# Substitutions in a nanobody against a Glyco_hydro_18 protein

The target is a Glyco_hydro_18 domain-containing protein from Spiruromorpha.

Target sequence: MAYDLHGHWETNVDLHSKLHPTKGETTNIGTSNTAYAANYWANKGVPKRKIIIGISTYGRGWTLADPKKNAIGSAALSKSSPSTIFPDGGKAAYLEICKYLKEGGRETVEKDGIGAVLIKGKQWFGYDNEKTIKSKMEWLKREGFGGAFIWSLDSDDFTGKSCGKGQYPLTSAVWKELTNNKKSSNFLV

Starting nanobody, numbered sequentially along the chain: QVQLQESGGGLVQAGGSLRLSCAASGSTFGINAMGWYRQAPGKEREFVAGILLGVLPSYADSVKGRFTISRDNDTVYLQMNSLKPEDTAVYYCAANRLMFFLNIDLIDYWGQGTQVTVSS

In silico complex, binder last:
């Protein structure tokens, strides 16, 4: 439940799996983030060590109203254009996002690693990359959550042919952070 | 239900090598992660090495460059080279289906453990 928090059903672009609220976010908008969603279950009495954080390997996207107005919260006309993997539009797999970056798209990692944005013309995608996953895993360890799962392996660059980062770059980032426990060694027995 | 059977432990002199094996049997479909933990007397159990999807290894810093993990079907191997007395421990095989756990209480399956003793 740590993703799909924002999408093309909204008239303004936002990160569907952002870790923390965007600066200046109001109370209702400030609750549509990964940290709030995970702590909701902890506040319901679920021990944090039993809460598993979902990590998405796809982005959600929009077609911007004005390509020059592309900050989080900017107006959108519609969902993002169809992709090969998501022919209904509004989504793109991470492997497709890597293709868009090679085709002239620009990636920005938002402050504190809360999420990544791709902008290509009027197309706007919010997603996770290796840096934002590292930030989420560090947060997950600090907060004492039990672990992570990937939704889904087939949207990662499973062949390694799209991103130039080897097989499963996002899944590998999660795996390495959860098994490389420099700051979280207190959780190993 | 899955059973994990370790083998290959024993006594070795410092600088020597051992190869641990762990065979999974039973309902092994969907085991995506296999690996090794170890526990020295009076210490907490700690991660040593793991392999995800048969292609993504990860190692504790204390063993990087000396240990190599690999997987063939439902068997995972740990090649341990340049062994040190600090590597003395019971080594436990571990396996998970779909999730990556920090909390060892959530690991799906454990082996019985095999003793590795490195003499100086």

Every structure and effect on binding described here is computed, not measured.

## L53->R

Is L53->R predicted to help or hurt binding to the target?

It hurts. In the starting design, which is the first template, L53 of CDR2 rests against target L153 and Y168. With arginine, the candidate has no reliable pose, perhaps because a charged group suits this hydrophobic patch poorly. The template keeps L53.

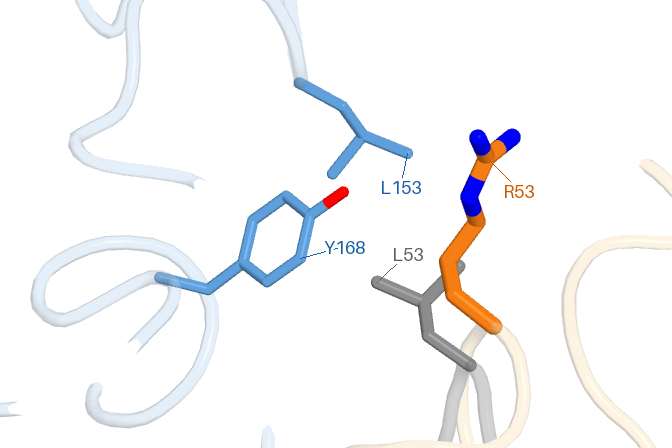
L53->R beside target L153 and Y168, with the old side chain gray, the new one orange and target residues blue. Here and below, any dashes link polar atoms that lie close in one sampled model; some don't hold up in repeat predictions, and the text doesn't count them.

## L102->R

What does L102->R do to predicted affinity?

It raises it. In CDR3, L102 touches target L140, K141 and L178 and makes a backbone hydrogen bond with target G146. Arginine keeps that bond but packs only against K141, itself positively charged, so the contacts do not explain the gain. R102 enters the template.

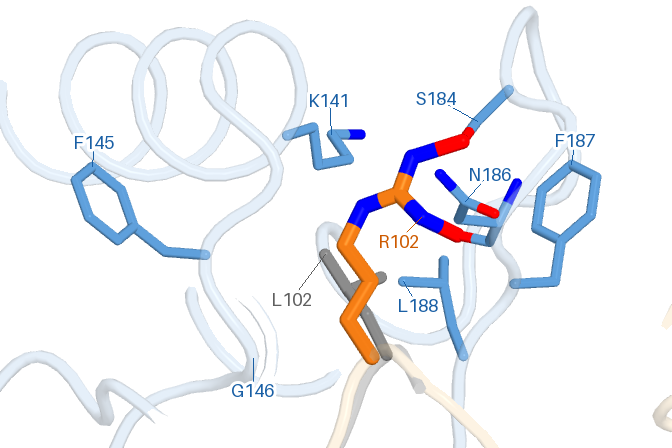
L102->R among target residues including K141, F145 and G146.

## F100->L

Does F100->L improve modelled recognition of the target?

No, recognition worsens greatly. F100 of CDR3 pairs its backbone with target A148 and sets its ring against target I150, T171, V174 and W175. The leucine candidate cannot be placed with confidence, suggesting that this particular template depends on the larger ring. F100 stays.

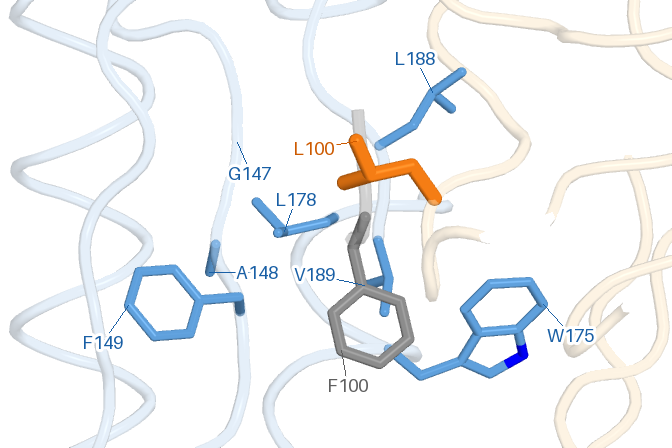
F100->L with target residues including A148, F149, W175 and L178.

## F100->W

Does F100->W strengthen or weaken predicted binding?

It weakens it. Tryptophan lies against target W175 and T179, giving up phenylalanine's backbone bond to A148 and its packing with I150, T171 and V174. Binder M99 now reaches target I150 instead. The bulkier ring may not fit where the backbone can pair with the target. The template retains F100.

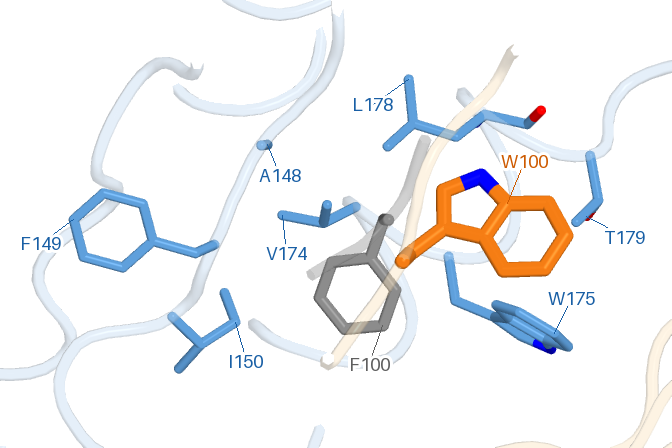
F100->W with target residues including A148, I150, W175 and T179.

## L52->A, L98->N and F100->T

What happens to computed affinity with L52->A, L98->N and F100->T together?

It falls sharply. In the template, L52 of CDR2 touches target W175, L98 of CDR3 has no steady partner, and F100 occupies the hydrophobic site around target I150 and V174. The candidate finds no dependable pose. Lost nonpolar surface is a plausible cause, but no single substitution can be blamed, and none is kept.

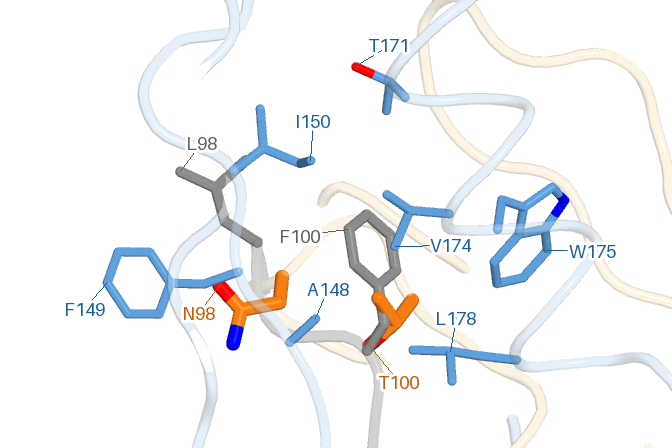
F100->T and L98->N, overlaid on the template's pose, near target A148, I150, V174 and W175.

## A33->P, M99->V and F100->L

Do A33->P, M99->V and F100->L confer better predicted recognition?

Yes, recognition improves. P33 in CDR1 touches target W175, as alanine does. In CDR3, V99 meets target I52 where methionine meets F149, and L100 keeps the backbone bond to target A148 and the packing with I150, V174 and W175, though not T171. Binder N103 gains a hydrogen bond to the backbone of target R49 and contact with G146, while binder L106 reaches target K50.

Since F100->L alone does badly in the same template, P33, V99 or their combination apparently makes leucine workable. All three substitutions join the template.

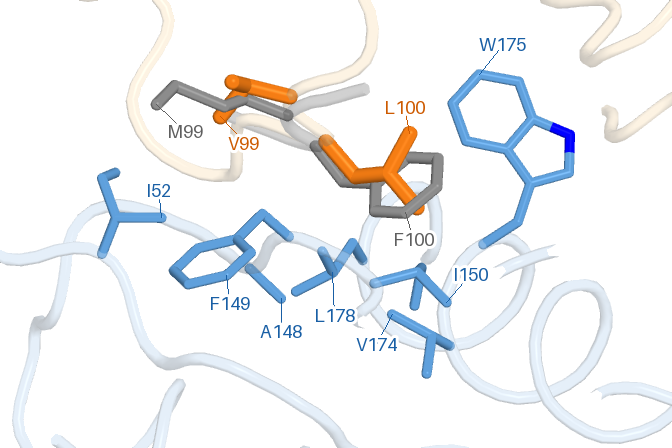
F100->L and M99->V with target residues including I52, A148, F149, I150 and W175.

## L53->I

Is L53->I expected to help or hurt binding?

It hurts. Isoleucine touches target L153 and Y168 just as leucine does, but elsewhere the backbone hydrogen bond from framework F47 to target N181 disappears, as does the bond from binder R102 to the backbone of target N180. Branching nearer the backbone may subtly change how the nanobody sits. L53 remains.

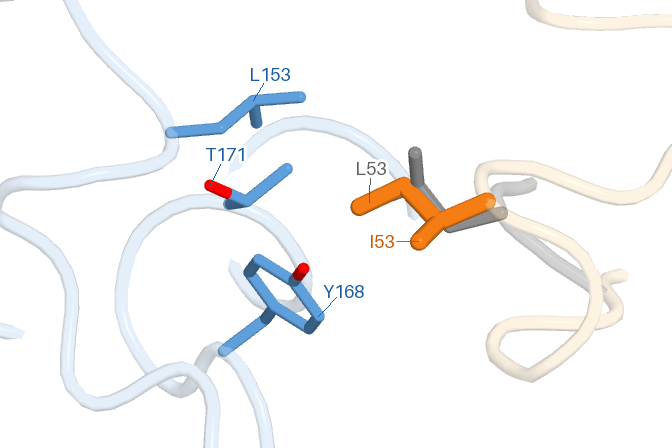
L53->I beside target L153, Y168 and T171.

## F101->P

How does F101->P affect modelled affinity?

It raises it. F101 of CDR3 leans on target I52, whereas proline only grazes target G146, G147 and L178. Binder L106 takes up contact with target I52. The hydrogen bonds from binder F47 to target N181 and from binder N103 to target R49 are lost, along with binder L100's contact with target W175.

These contacts hardly account for the gain; proline may instead stiffen the loop in a useful shape. P101 is carried forward.

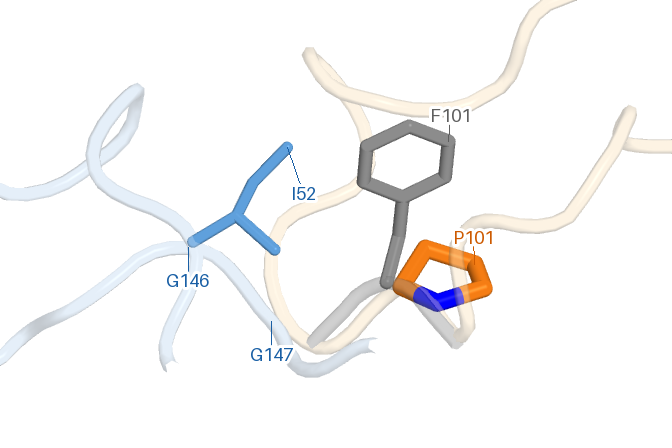
F101->P beside target I52, G146 and G147.

## V55->H

Does V55->H improve computed recognition of the target?

No, recognition worsens. Either residue at this CDR2 position touches target Y168. With histidine, however, binder L56 loses Y168, and binder N103 stops packing against target R49 and G146, although it regains its bond to the R49 backbone. The larger, more polar ring may disturb its neighbor's fit. The template keeps V55.

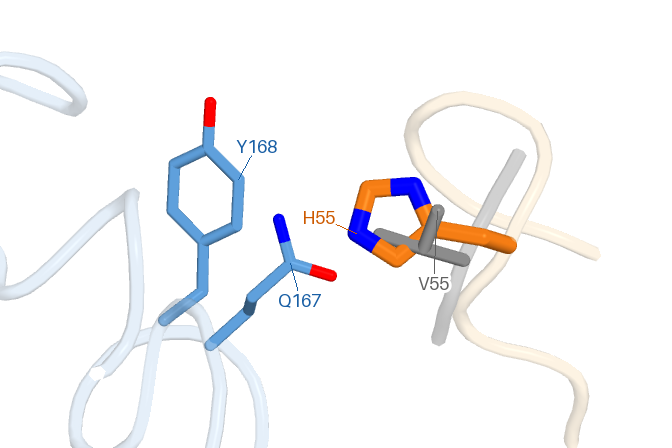
V55->H beside target Q167 and Y168.

## L52->I

Does L52->I in the binder help or hurt predicted binding?

Neither: it stays about the same. Isoleucine covers target W175 as leucine does. Binder L100 recovers contact with W175, while binder R102 loses target L140. The target's broad aromatic ring seems to accept either aliphatic shape here. L52 stays in the template.

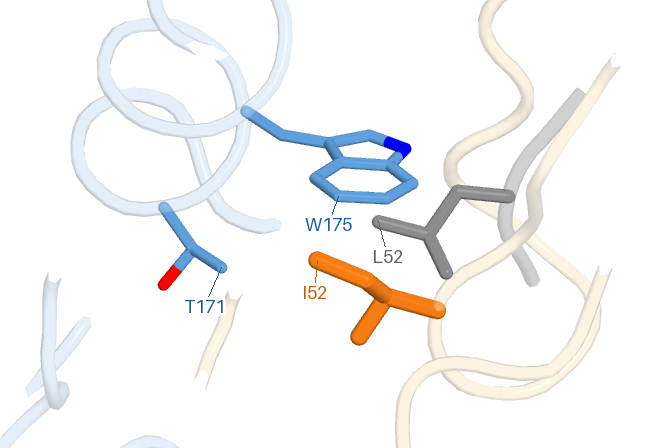
Binder L52->I beside target T171 and W175.

## V55->Y, L56->M and L100->K

What do V55->Y, L56->M and L100->K do to expected affinity?

They reduce it greatly. The template's V55 and L56 lie against target Y168, and L56 also touches target S172 and has a backbone hydrogen bond to W175. Binder L100 pairs with target A148 and contacts I150. No trustworthy pose emerges for the candidate. Placing lysine's charge in a hydrophobic site could be costly, but the CDR2 changes may also contribute. None is adopted.

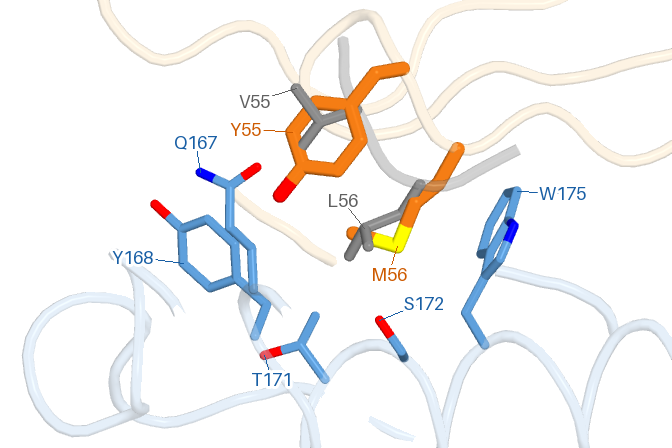
L56->M and V55->Y with target residues including Y168, S172 and W175.

## P33->H

Does P33->H give better modelled recognition?

No, it gives worse recognition. Histidine keeps proline's contact with target W175, while binder R102 loses target L140. The contacts say little about why, though a compact nonpolar residue may fit beside the tryptophan more easily. P33 is retained.

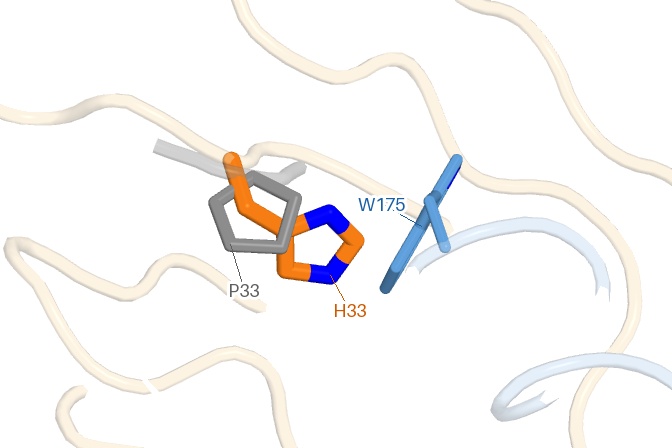
P33->H beside target W175.

## L106->I

Is L106->I predicted to strengthen or weaken binding?

It strengthens it. Either side chain at this CDR3 position rests against target K50, I52 and G146. Binder L100 trades target I150 for W175, and binder D61 loses a salt bridge with target K182. Isoleucine's shape may suit the surface better, but the contacts offer no clear explanation. I106 becomes part of the template.

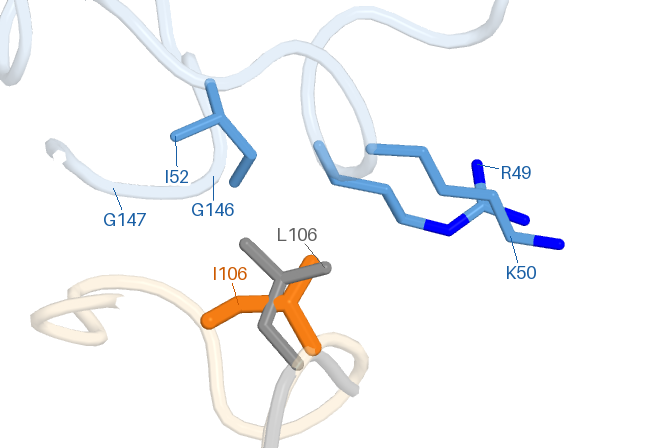
L106->I with target residues including K50, I52 and G146.

## N103->E

What effect does N103->E have on computed affinity?

It lowers it. Like asparagine, glutamate at this CDR3 position touches target R49 and G146 and pairs its backbone with G146. A negative charge near arginine might seem attractive, yet no new salt bridge appears, and the unchanged contacts leave the loss unexplained. N103 stays.

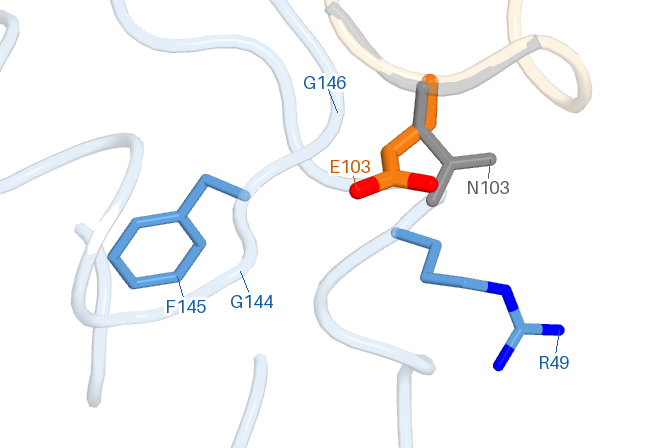
N103->E beside target R49, G144, F145 and G146.

## L52->M, N103->W and I106->N

Do L52->M, N103->W and I106->N improve predicted recognition?

No, recognition becomes far worse. The pose shifts, though binder M52 still touches target W175. Binder W103 also lies against W175, abandoning asparagine's contacts with target R49 and G146, backbone bond included. Binder N106 merely brushes R49, where isoleucine covers target K50, I52 and G146. Binder R102 loses target L140, its proximity to K141 and its bond to the L178 backbone.

CDR3 appears to be dislodged, but the individual effects cannot be separated. The template is unchanged.

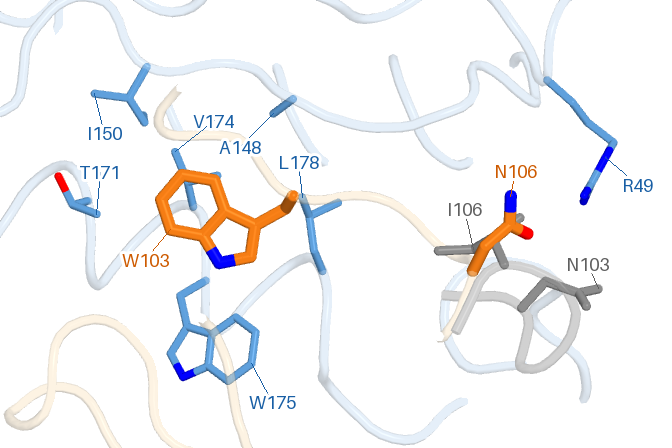
N103->W and I106->N, with the template overlaid on the candidate, near target residues including R49 and W175.

## L53->F, P57->A and L100->V

Do L53->F, P57->A and L100->V help or hurt modelled binding?

They hurt it badly. Binder F53 keeps target L153 and Y168 and adds T171, while A57 in CDR2, like proline, only skims target W175. Binder V100 retains the bond to target A148 and the packing with V174 and W175, adding L178. Elsewhere, binder L98 and V99 reach target F149, and L98 also meets L153, but binder F47 loses target T179 and binder V55 loses target Y168.

Added contacts evidently do not guarantee a better design, and they single out no cause here. None of these substitutions is kept.

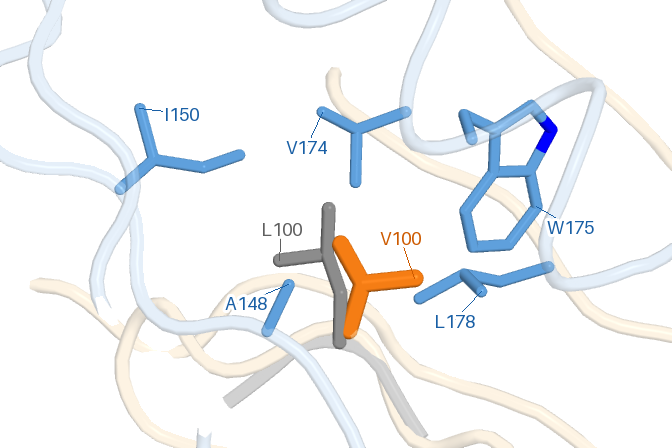
L100->V beside target A148, I150, V174, W175 and L178.

## G50->S

What does G50->S do to predicted affinity?

It reduces it sharply. G50 of CDR2 makes only glancing contact with target W175, yet the serine candidate cannot be reliably positioned. Glycine may leave necessary room for the tryptophan, or allow a backbone shape that serine disfavors. The template keeps G50.

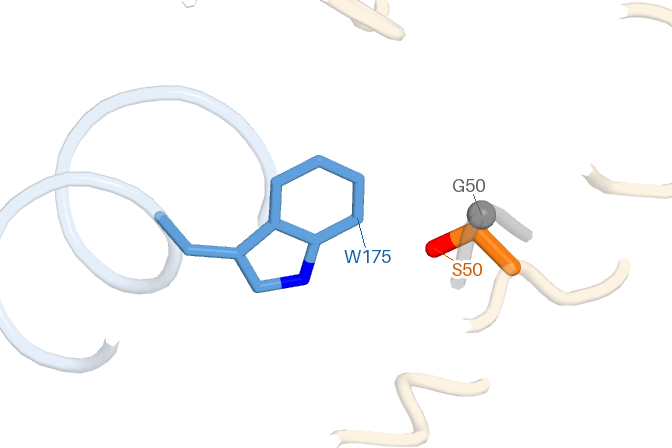
G50->S beside target W175.

## L100->P

Does L100->P confer improved computed recognition?

No, recognition worsens greatly. Leucine pairs its backbone with target A148 and touches V174 and W175; proline holds no lasting contact, and the nanobody moves. Binder S58, V99 and R102 lose their packing with target T179, I52 and L140, respectively, while binder Y37 and L98 meet target S184 and V189. Proline lacks an amide hydrogen and restricts the backbone, which probably disrupts the A148 pairing. L100 remains.

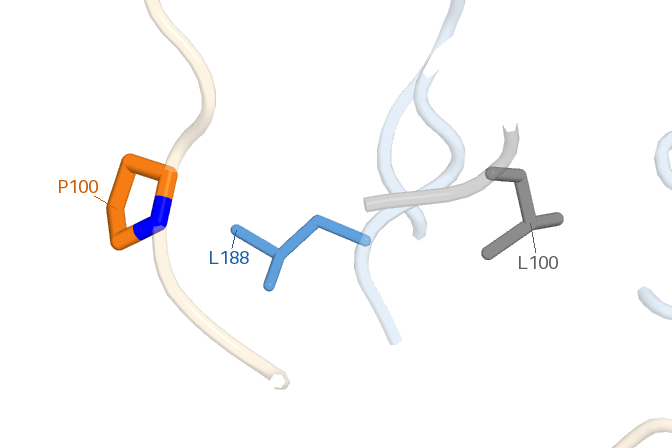
L100->P, with the template overlaid on the candidate, shown with target L188.

## The resulting design

The best design overall carries A33->P, M99->V, F100->L, F101->P, L102->R and L106->I. It is predicted to bind far better than the starting nanobody, and its interface is modelled with confidence.

Final sequence: QVQLQESGGGLVQAGGSLRLSCAASGSTFGINPMGWYRQAPGKEREFVAGILLGVLPSYADSVKGRFTISRDNDTVYLQMNSLKPEDTAVYYCAANRLVLPRNIDIIDYWGQGTQVTVSS

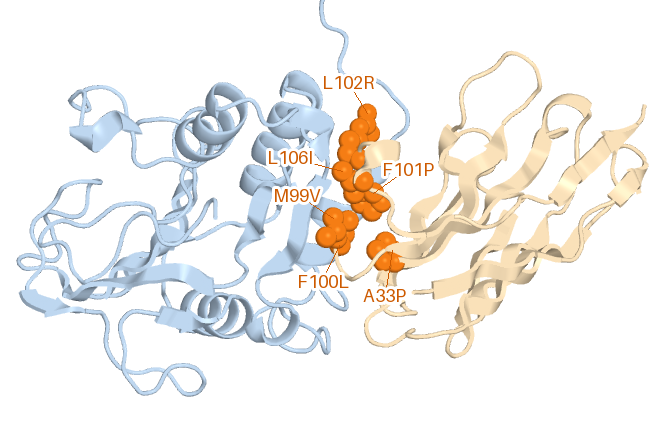
The whole final complex, with the target pale blue, the binder pale orange and side chains that differ from the start as orange spheres.

## What this target wants from a binder

The predictions favor compact, mostly nonpolar residues around target W175: binder P33, leucine or isoleucine at 52, and glycine at 50. Binder L53, V55 and L56 supply aliphatic surface for target Y168, while binder F47 and S58 hold target T179.

In CDR3, they favor backbone pairing of binder 100 with target A148, and of binder 102 and 103 with target G146. Position 100 does best with a hydrophobic side chain matched to its surroundings, with leucine succeeding only alongside P33 and V99. Binder V99 and I106 cover target I52, and proline is preferred at 101. Binder R102 hydrogen bonds to the backbone of target L178 and N180, while binder N103 and D105 meet target R49, the aspartate through a salt bridge.

The predictions argue against arginine or isoleucine at binder 53, histidine at 33 or 55, serine at 50, glutamate at 103, and tryptophan or proline at 100. Threonine, lysine and valine at 100 also fare poorly, but appear only in combinations, so their own effects remain uncertain.